# Edits to a nanobody against a bacterial DUF504 protein

The starting design was a 126-residue nanobody, modelled with its CDR3 running along a strand of the target, a bacterial DUF504 domain-containing protein.

Target sequence: MEAGSIIILNLQDPREKIIGKLLAISPSGITIKGVDVNSFNDWMKQFTHKQTAAIIFPTTVFFPLHRVVSCYLDENMGDVPSFSSQFKVKTKREITKVL

Starting design: QVQLVESGGGLVQAGGSLRLSCAVSGRTFSRLDMGWFRQAPGKEREFVAGISSDGSIAYVADSAKGRFTISRDNAKNSVYLQMDSLKPEDTALYYCAAQRARGASVIFSLSSFEYWGQGTQVTVSS

This is the structural model for those sequences.
């Protein structure tokens, strides 16, 4: 798992799940640019011509390691498409070029 | 506990300018995203502008883009809305709003804001 990869970051205290671009990983924590998974659909809509109820901006955040439950690559999982695949279908753009 | 007090509203002629201020009480101002909303009589409350807690993201709604500017001054625990080239359509009660900065994204929506002021009236005469 390397910098530039699209990842899913599971967090605790509080529980959060982030879809984003891994920028740095170290013994102290993880730096990621992304969005909360619950905001992902609304974020995709911003790249279409449809009106949205929310305006969402990805940010770059460092999470200390004690907040991290797991970190894994954004990949297709059987019949479930990855967030990157969903983003491409919905927006006609590569998620890596908007993060 | 967060309390928001708006000021700077009033009556102005079309083409004029006003600067709204929002004073934020509490020690958490630097951790708050701030926004301005407005509500005209008989209409739904609508987003006007938002600014992230560190000021790195500022966004103005399309209806006010190029005319309104949002800014913040963390030393004064204050947020400002500079309104230029005012139109009669800008007549509304203007609300300051706040939300705790969280996670990997900044969200500006009516439902995401947690704290609200009482509003300041802006009236633009033709």
């Amino acid at each position: 798992m390397e910098a530039g990869s699209i990842i899913i970051l599971n967090l605790q205290d509080p529980r959060e799940k982030i879809i984003g671009k891994l920028l740095a990983i170290s013994p102290s924590g993880i730096t990621i640019k992304g969005v909360d998974v619950n905001s992902f659909n609304d974020w995709m809509k911003q790249f279409t011509h449809k009106q949205t109820a929310a305006i969402i901006f990805p940010t770059t955040v460092f999470f200390p390691l004690h907040r991290v439950v797991s970190c894994y690559l954004d990949e297709n999982m059987g019949d479930v498409p990855s967030f990157s695949s969903q983003f491409k279908v919905k927006t006609k753009r590569e998620i890596t070029k908007v993060l | 506990q967060v309390q928001l007090v708006e000021s700077g509203g009033g009556l102005v002629q079309a083409g004029g300018s006003l600067r709204l201020s929002c004073a934020v009480s509490g020690r958490t101002f630097s951790r708050l995203d701030m926004g301005w909303f407005r509500q005209a009589p008989g209409k739904e409350r609508e987003f006007v502008a938002g600014i992230s807690s560190d000021g790195s993201i500022a966004y103005v709604a399309d209806s006010a883009k190029g005319r309104f500017t949002i800014s913040r001054d963390n030393a004064k625990n204050s947020v400002y809305l500079q309104m230029d080239s005012l139109k009669p359509e800008d007549t509304a009660l203007y609300y300051c709003a706040a939300q705790r900065a969280r996670g990997a994204s900044v969200i500006f929506s009516l439902s995401s804001f947690e704290y609200w002021g009482q509003g300041t009236q802006v009236t633009v005469s033709s």

CDR3 residues 104 to 109 made backbone hydrogen bonds to target Ile55, Phe57 and Thr59, and touched target Ile18, Val35, Ala54 and Ile56. From CDR2, Ile57 and Tyr59 also met target Phe57. Numbering is sequential along each chain, rather than by an antibody scheme. All structures and binding effects here were computed, not measured.

## Round 1: tyrosine in place of Phe108

Binder Phe108 lay against target Phe57 and hydrogen-bonded to Ile55, backbone to backbone. Computed against the starting design, tyrosine left binding about level and was not kept. Both contacts survived, so the added hydroxyl apparently contributed little.

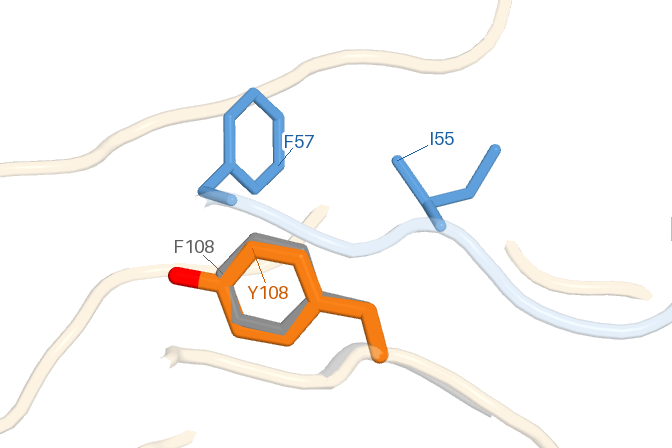
Tyrosine (orange) in place of Phe108 (gray), with target Ile55 and Phe57 (blue). These views use one predicted model apiece and draw its polar contacts as dashes; only those that persist from model to model count as bonds in the text.

## Round 2: glutamine in place of Val106

Binder Val106 touched target Thr59 and shared a backbone hydrogen bond with Phe57. The predicted verdict on glutamine was destabilizing for binding. It kept the bond but rested on Phe57 instead of Thr59. Compact, branched valine probably suited this strand-like stretch better.

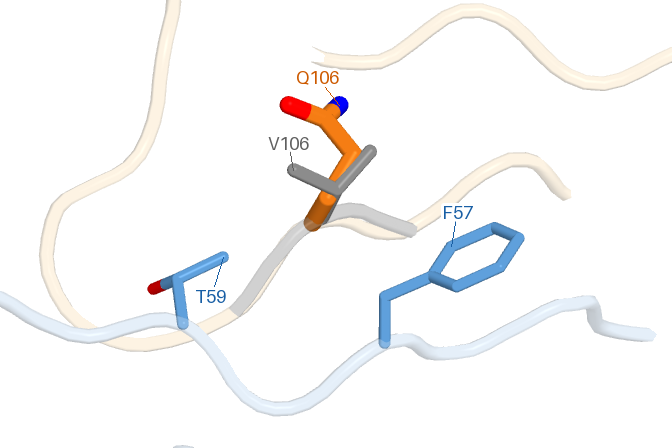
Glutamine in place of Val106, with target Phe57 and Thr59.

## Round 3: leucine in place of Ile57

Binder Ile57, in CDR2, leaned on target Phe57. The leucine variant was predicted to bind more weakly than the working design. Leucine reached the same ring, so the contacts did not explain the loss.

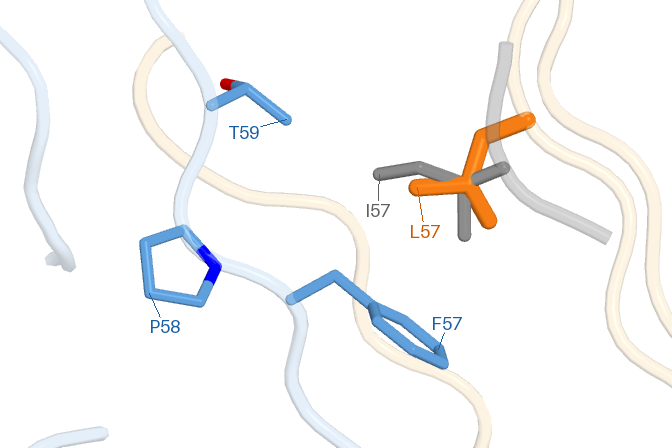
Leucine in place of Ile57, with target Phe57, Pro58 and Thr59.

## Round 4: glycine in place of Ile57

Glycine removed the binder side chain that met target Phe57. Predicted affinity fell sharply, and the complex could not be modelled reliably. Losing hydrophobic contact and loosening CDR2 may both have mattered.

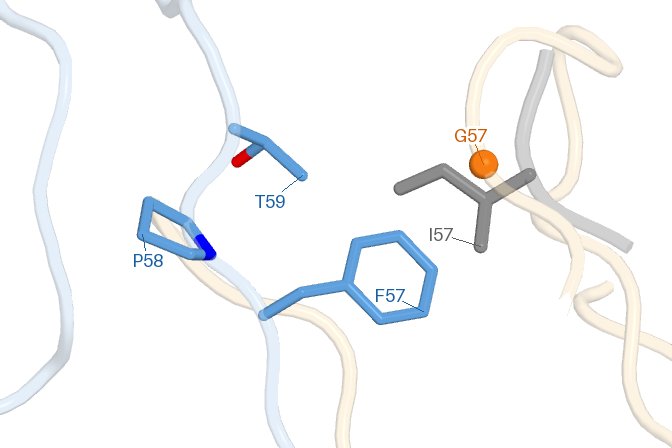
Glycine in place of Ile57, with target Phe57, Pro58 and Thr59.

## Round 5: isoleucine in place of Ala104

Binder Ala104 touched target Ile18 and hydrogen-bonded to Thr59 through its backbone. The change helped predicted binding, and this variant became the working design. Ile104 kept those contacts and added target Ile32, Gly34, Val35, Asp36 and Val61, probably filling a largely hydrophobic pocket. That apparently outweighed binder Ser105 and Val106 losing their contacts with Thr59.

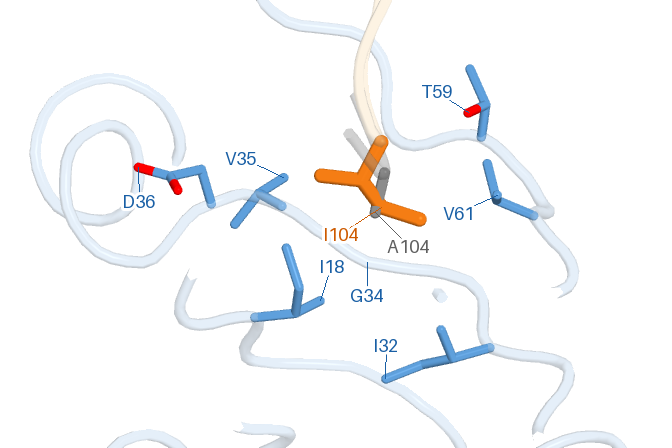
Isoleucine in place of Ala104, with target Ile18, Ile32, Gly34, Val35, Asp36, Thr59 and Val61.

## Round 6: methionine in place of Tyr59

Binder Tyr59, in CDR2, covered target Ile55 and Phe57. Methionine was computed to bind less well than the working design. It reached both residues, but a flexible chain may have covered them less effectively than a flat ring.

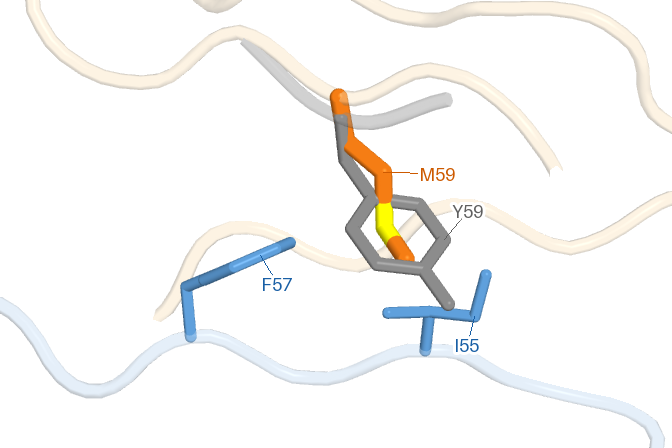
Methionine in place of Tyr59, with target Ile55 and Phe57.

## Round 7: leucine in place of Tyr59

Leucine was tried next for the binder ring over target Ile55 and Phe57. It was predicted to be strongly destabilizing for binding. Both contacts remained, leaving unexplained why the loss exceeded methionine's.

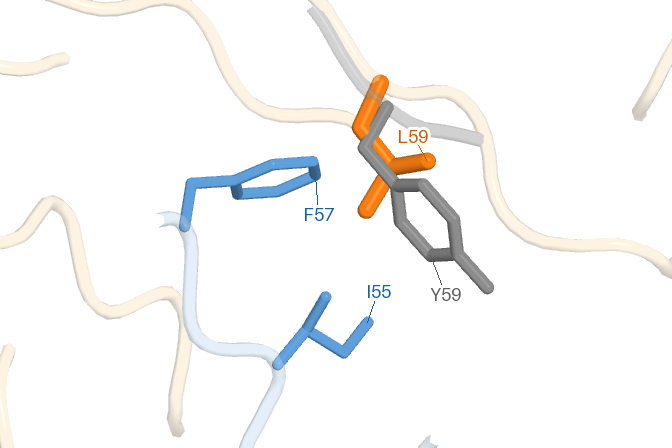
Leucine in place of Tyr59, with target Ile55 and Phe57.

## Round 8: valine in place of Ile104

Binder Ile104 occupied the target pocket around Ile18 and Val61. With valine, predicted binding was about as strong, and the working design retained isoleucine. Valine lost target Ile32 and Asp36 but held Ile18, Gly34, Val35, Val61 and the Thr59 bonds, suggesting that filling the pocket's core sufficed.

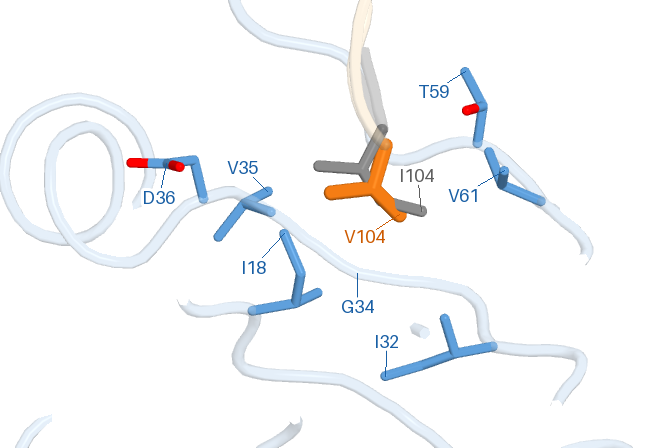
Valine in place of Ile104, with target Ile18, Ile32, Gly34, Val35, Asp36, Thr59 and Val61.

## Round 9: glutamate in place of Ile104

Binder Ile104's contacts were mostly nonpolar, though they included target Asp36. Glutamate greatly weakened predicted affinity. It packed only against Ile18 and sat near the target's acidic Glu16 and Asp36. Repulsion and lost packing probably outweighed new backbone bonds from binder Gly103 and Ser105 to target Thr59.

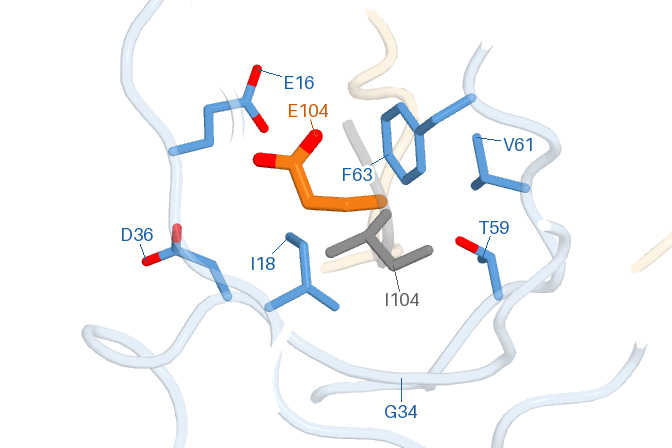
Glutamate in place of Ile104, with target Glu16, Ile18, Gly34, Asp36, Thr59, Val61 and Phe63.

## Round 10: proline in place of Tyr59

Binder Tyr59 still spanned target Ile55 and Phe57. The change to proline badly hurt predicted binding, and no dependable placement emerged. Proline lacks both tyrosine's reach and a backbone NH, so it may have disturbed the binder's own strand too.

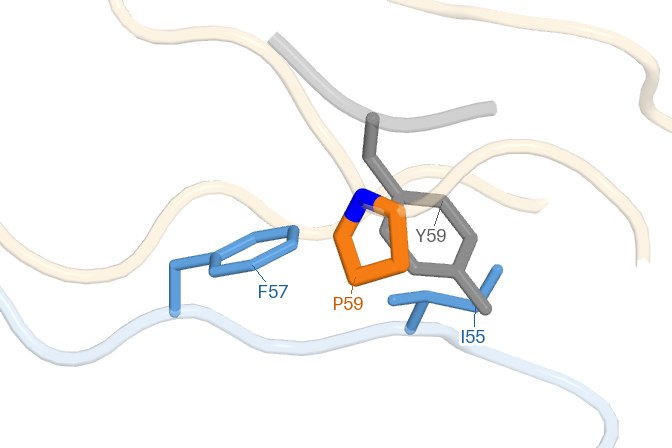
Proline in place of Tyr59, laid onto the earlier design's pose, with target Ile55 and Phe57.

## Round 11: isoleucine in place of Tyr59

Isoleucine put a branched chain where binder Tyr59 met target Ile55 and Phe57. Computed binding fell below that of the working design. Ile59 touched Phe57 but missed Ile55. Together, the edits here suggested that hydrophobicity alone could not replace tyrosine.

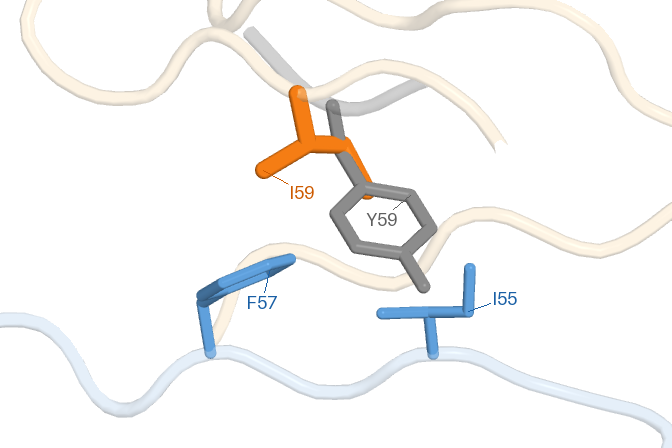
Isoleucine in place of Tyr59, with target Ile55 and Phe57.

## Round 12: alanine in place of Ser105

Binder Ser105 rested against target Val35. Alanine was predicted to stabilize binding and joined Ile104 in the working design. It kept the Val35 contact and gained a backbone bond to target Thr59, while binder Arg102 formed a salt bridge with target Asp36. Ile104 gave up its Thr59 bonds and Ile32 contact. Removing the hydroxyl may have let the loop settle more favorably against this nonpolar surface.

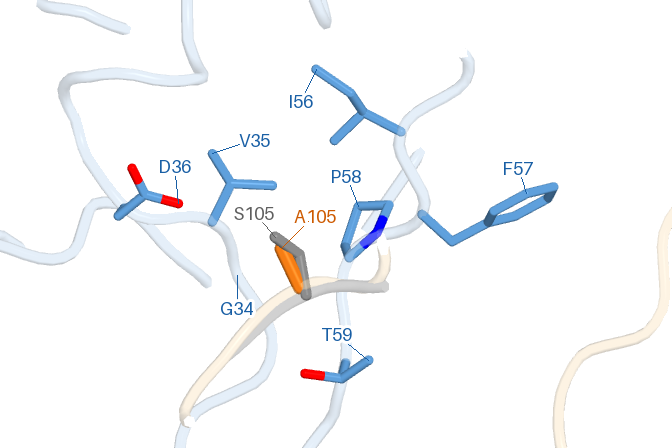
Alanine in place of Ser105, with target Gly34, Val35, Asp36, Ile56, Phe57, Pro58 and Thr59.

## Round 13: tyrosine in place of Ala105

Binder Ala105 touched target Val35 and bonded to Thr59. The tyrosine variant was predicted to bind far more weakly. Its ring reached target Val35, Asp36, Ser39 and Ile56, hydrogen-bonding to Ser39, and binder Gly103 and Ile104 took over bonding to Thr59. However, the Arg102 salt bridge broke and Ile104 lost target Gly34 and Asp36, suggesting that the bulk displaced the loop.

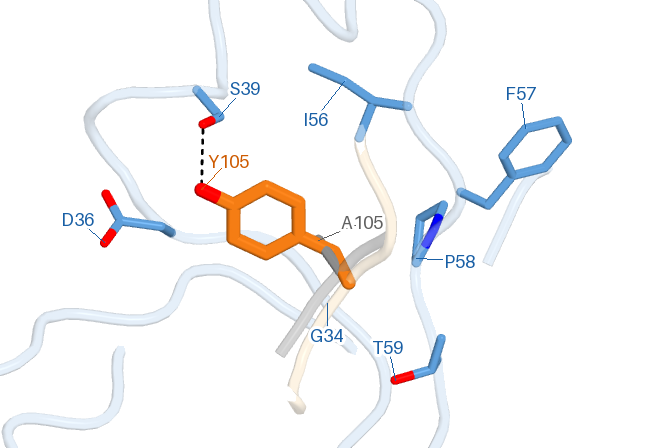
Tyrosine in place of Ala105, with target Gly34, Asp36, Ser39, Ile56, Phe57, Pro58 and Thr59.

## Round 14: asparagine in place of Arg102

Binder Arg102 paired with target Asp36. Asparagine lowered predicted affinity. Shorter and uncharged, it only grazed Asp36, so the missing salt bridge was the likely cause. Bonding to target Thr59 also shifted from binder Ala105 to Ile104, and framework Phe47 lost a contact with target Ile55.

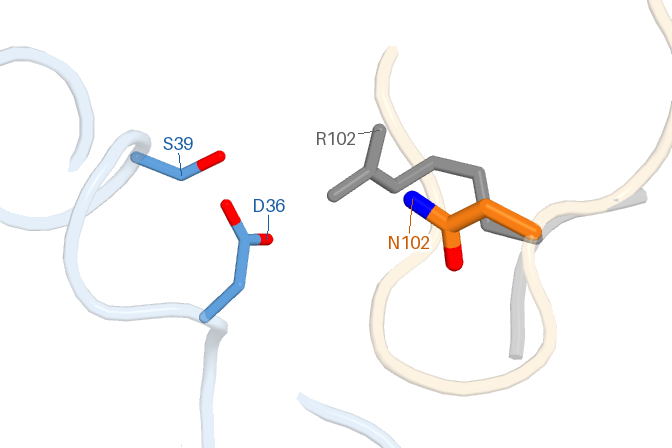
Asparagine in place of Arg102, with target Asp36 and Ser39.

## Round 15: proline in place of Phe108

Binder Phe108 met target Phe57 with its ring and Ile55 with its backbone. Proline severely hurt predicted binding and left the nanobody's position uncertain. It removed both the aromatic ring and the backbone NH, probably disrupting the pairing with the target strand.

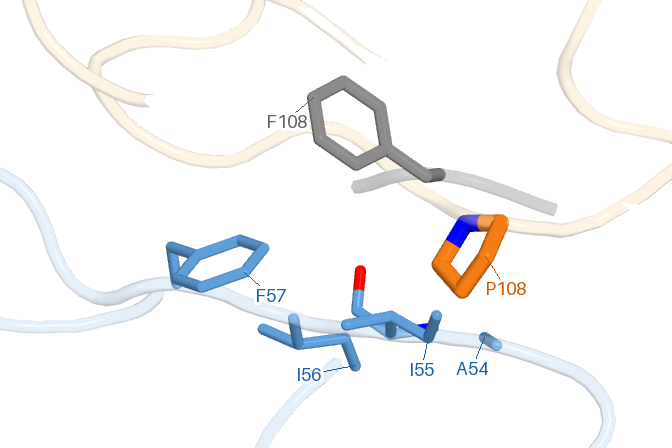
Proline in place of Phe108, laid onto the earlier design's pose, with target Ala54, Ile55, Ile56 and Phe57.

## Round 16: arginine in place of Ile104

Binder Ile104 now sat against target Ile18, Gly34, Asp36, Val61 and Phe63. With arginine, computed binding was far weaker than in the working design. Arg104 formed a salt bridge with target Glu16 and a backbone bond to Thr59, but the pocket packing and the Arg102 bridge were lost. Charge of either sign seemed a poor substitute for hydrophobic filling.

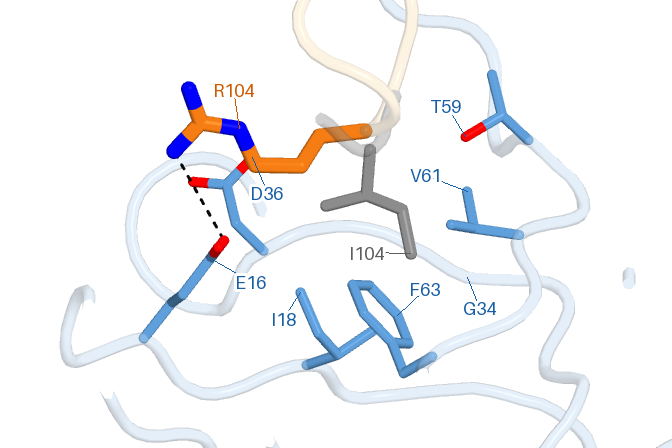
Arginine in place of Ile104, with target Glu16, Ile18, Gly34, Asp36, Thr59, Val61 and Phe63.

## The final design

The best design carried isoleucine in place of Ala104 and alanine in place of Ser105. It was predicted to bind far better than the start, with a confidently modelled interface.

Final design: QVQLVESGGGLVQAGGSLRLSCAVSGRTFSRLDMGWFRQAPGKEREFVAGISSDGSIAYVADSAKGRFTISRDNAKNSVYLQMDSLKPEDTALYYCAAQRARGIAVIFSLSSFEYWGQGTQVTVSS

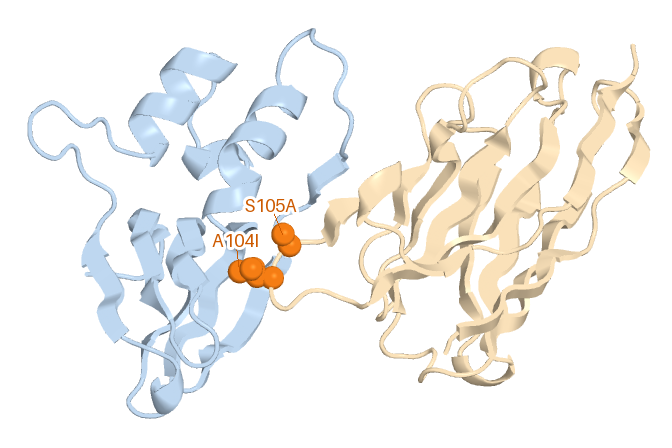
The final complex, with the target pale blue, the binder pale orange and the changed side chains as orange spheres.

## What the target wants

The predictions favored a CDR3 whose backbone paired with target Ile55 and Phe57, with valine at binder position 106 and an aromatic ring at 108. Target Phe57 was also best served by binder Ile57 and Tyr59, the latter covering target Ile55 as well.

At the loop's tip, they favored isoleucine or valine at binder position 104 for the pocket around target Ile18 and Val61, small nonpolar alanine at 105 against target Val35, and arginine at 102 to reach target Asp36.

They most strongly disfavored charge at binder position 104, a bulky ring at 105, glycine at 57, leucine at 59, and proline at 59 or 108. New polar contacts did not appear to compensate when the pocket packing was disturbed.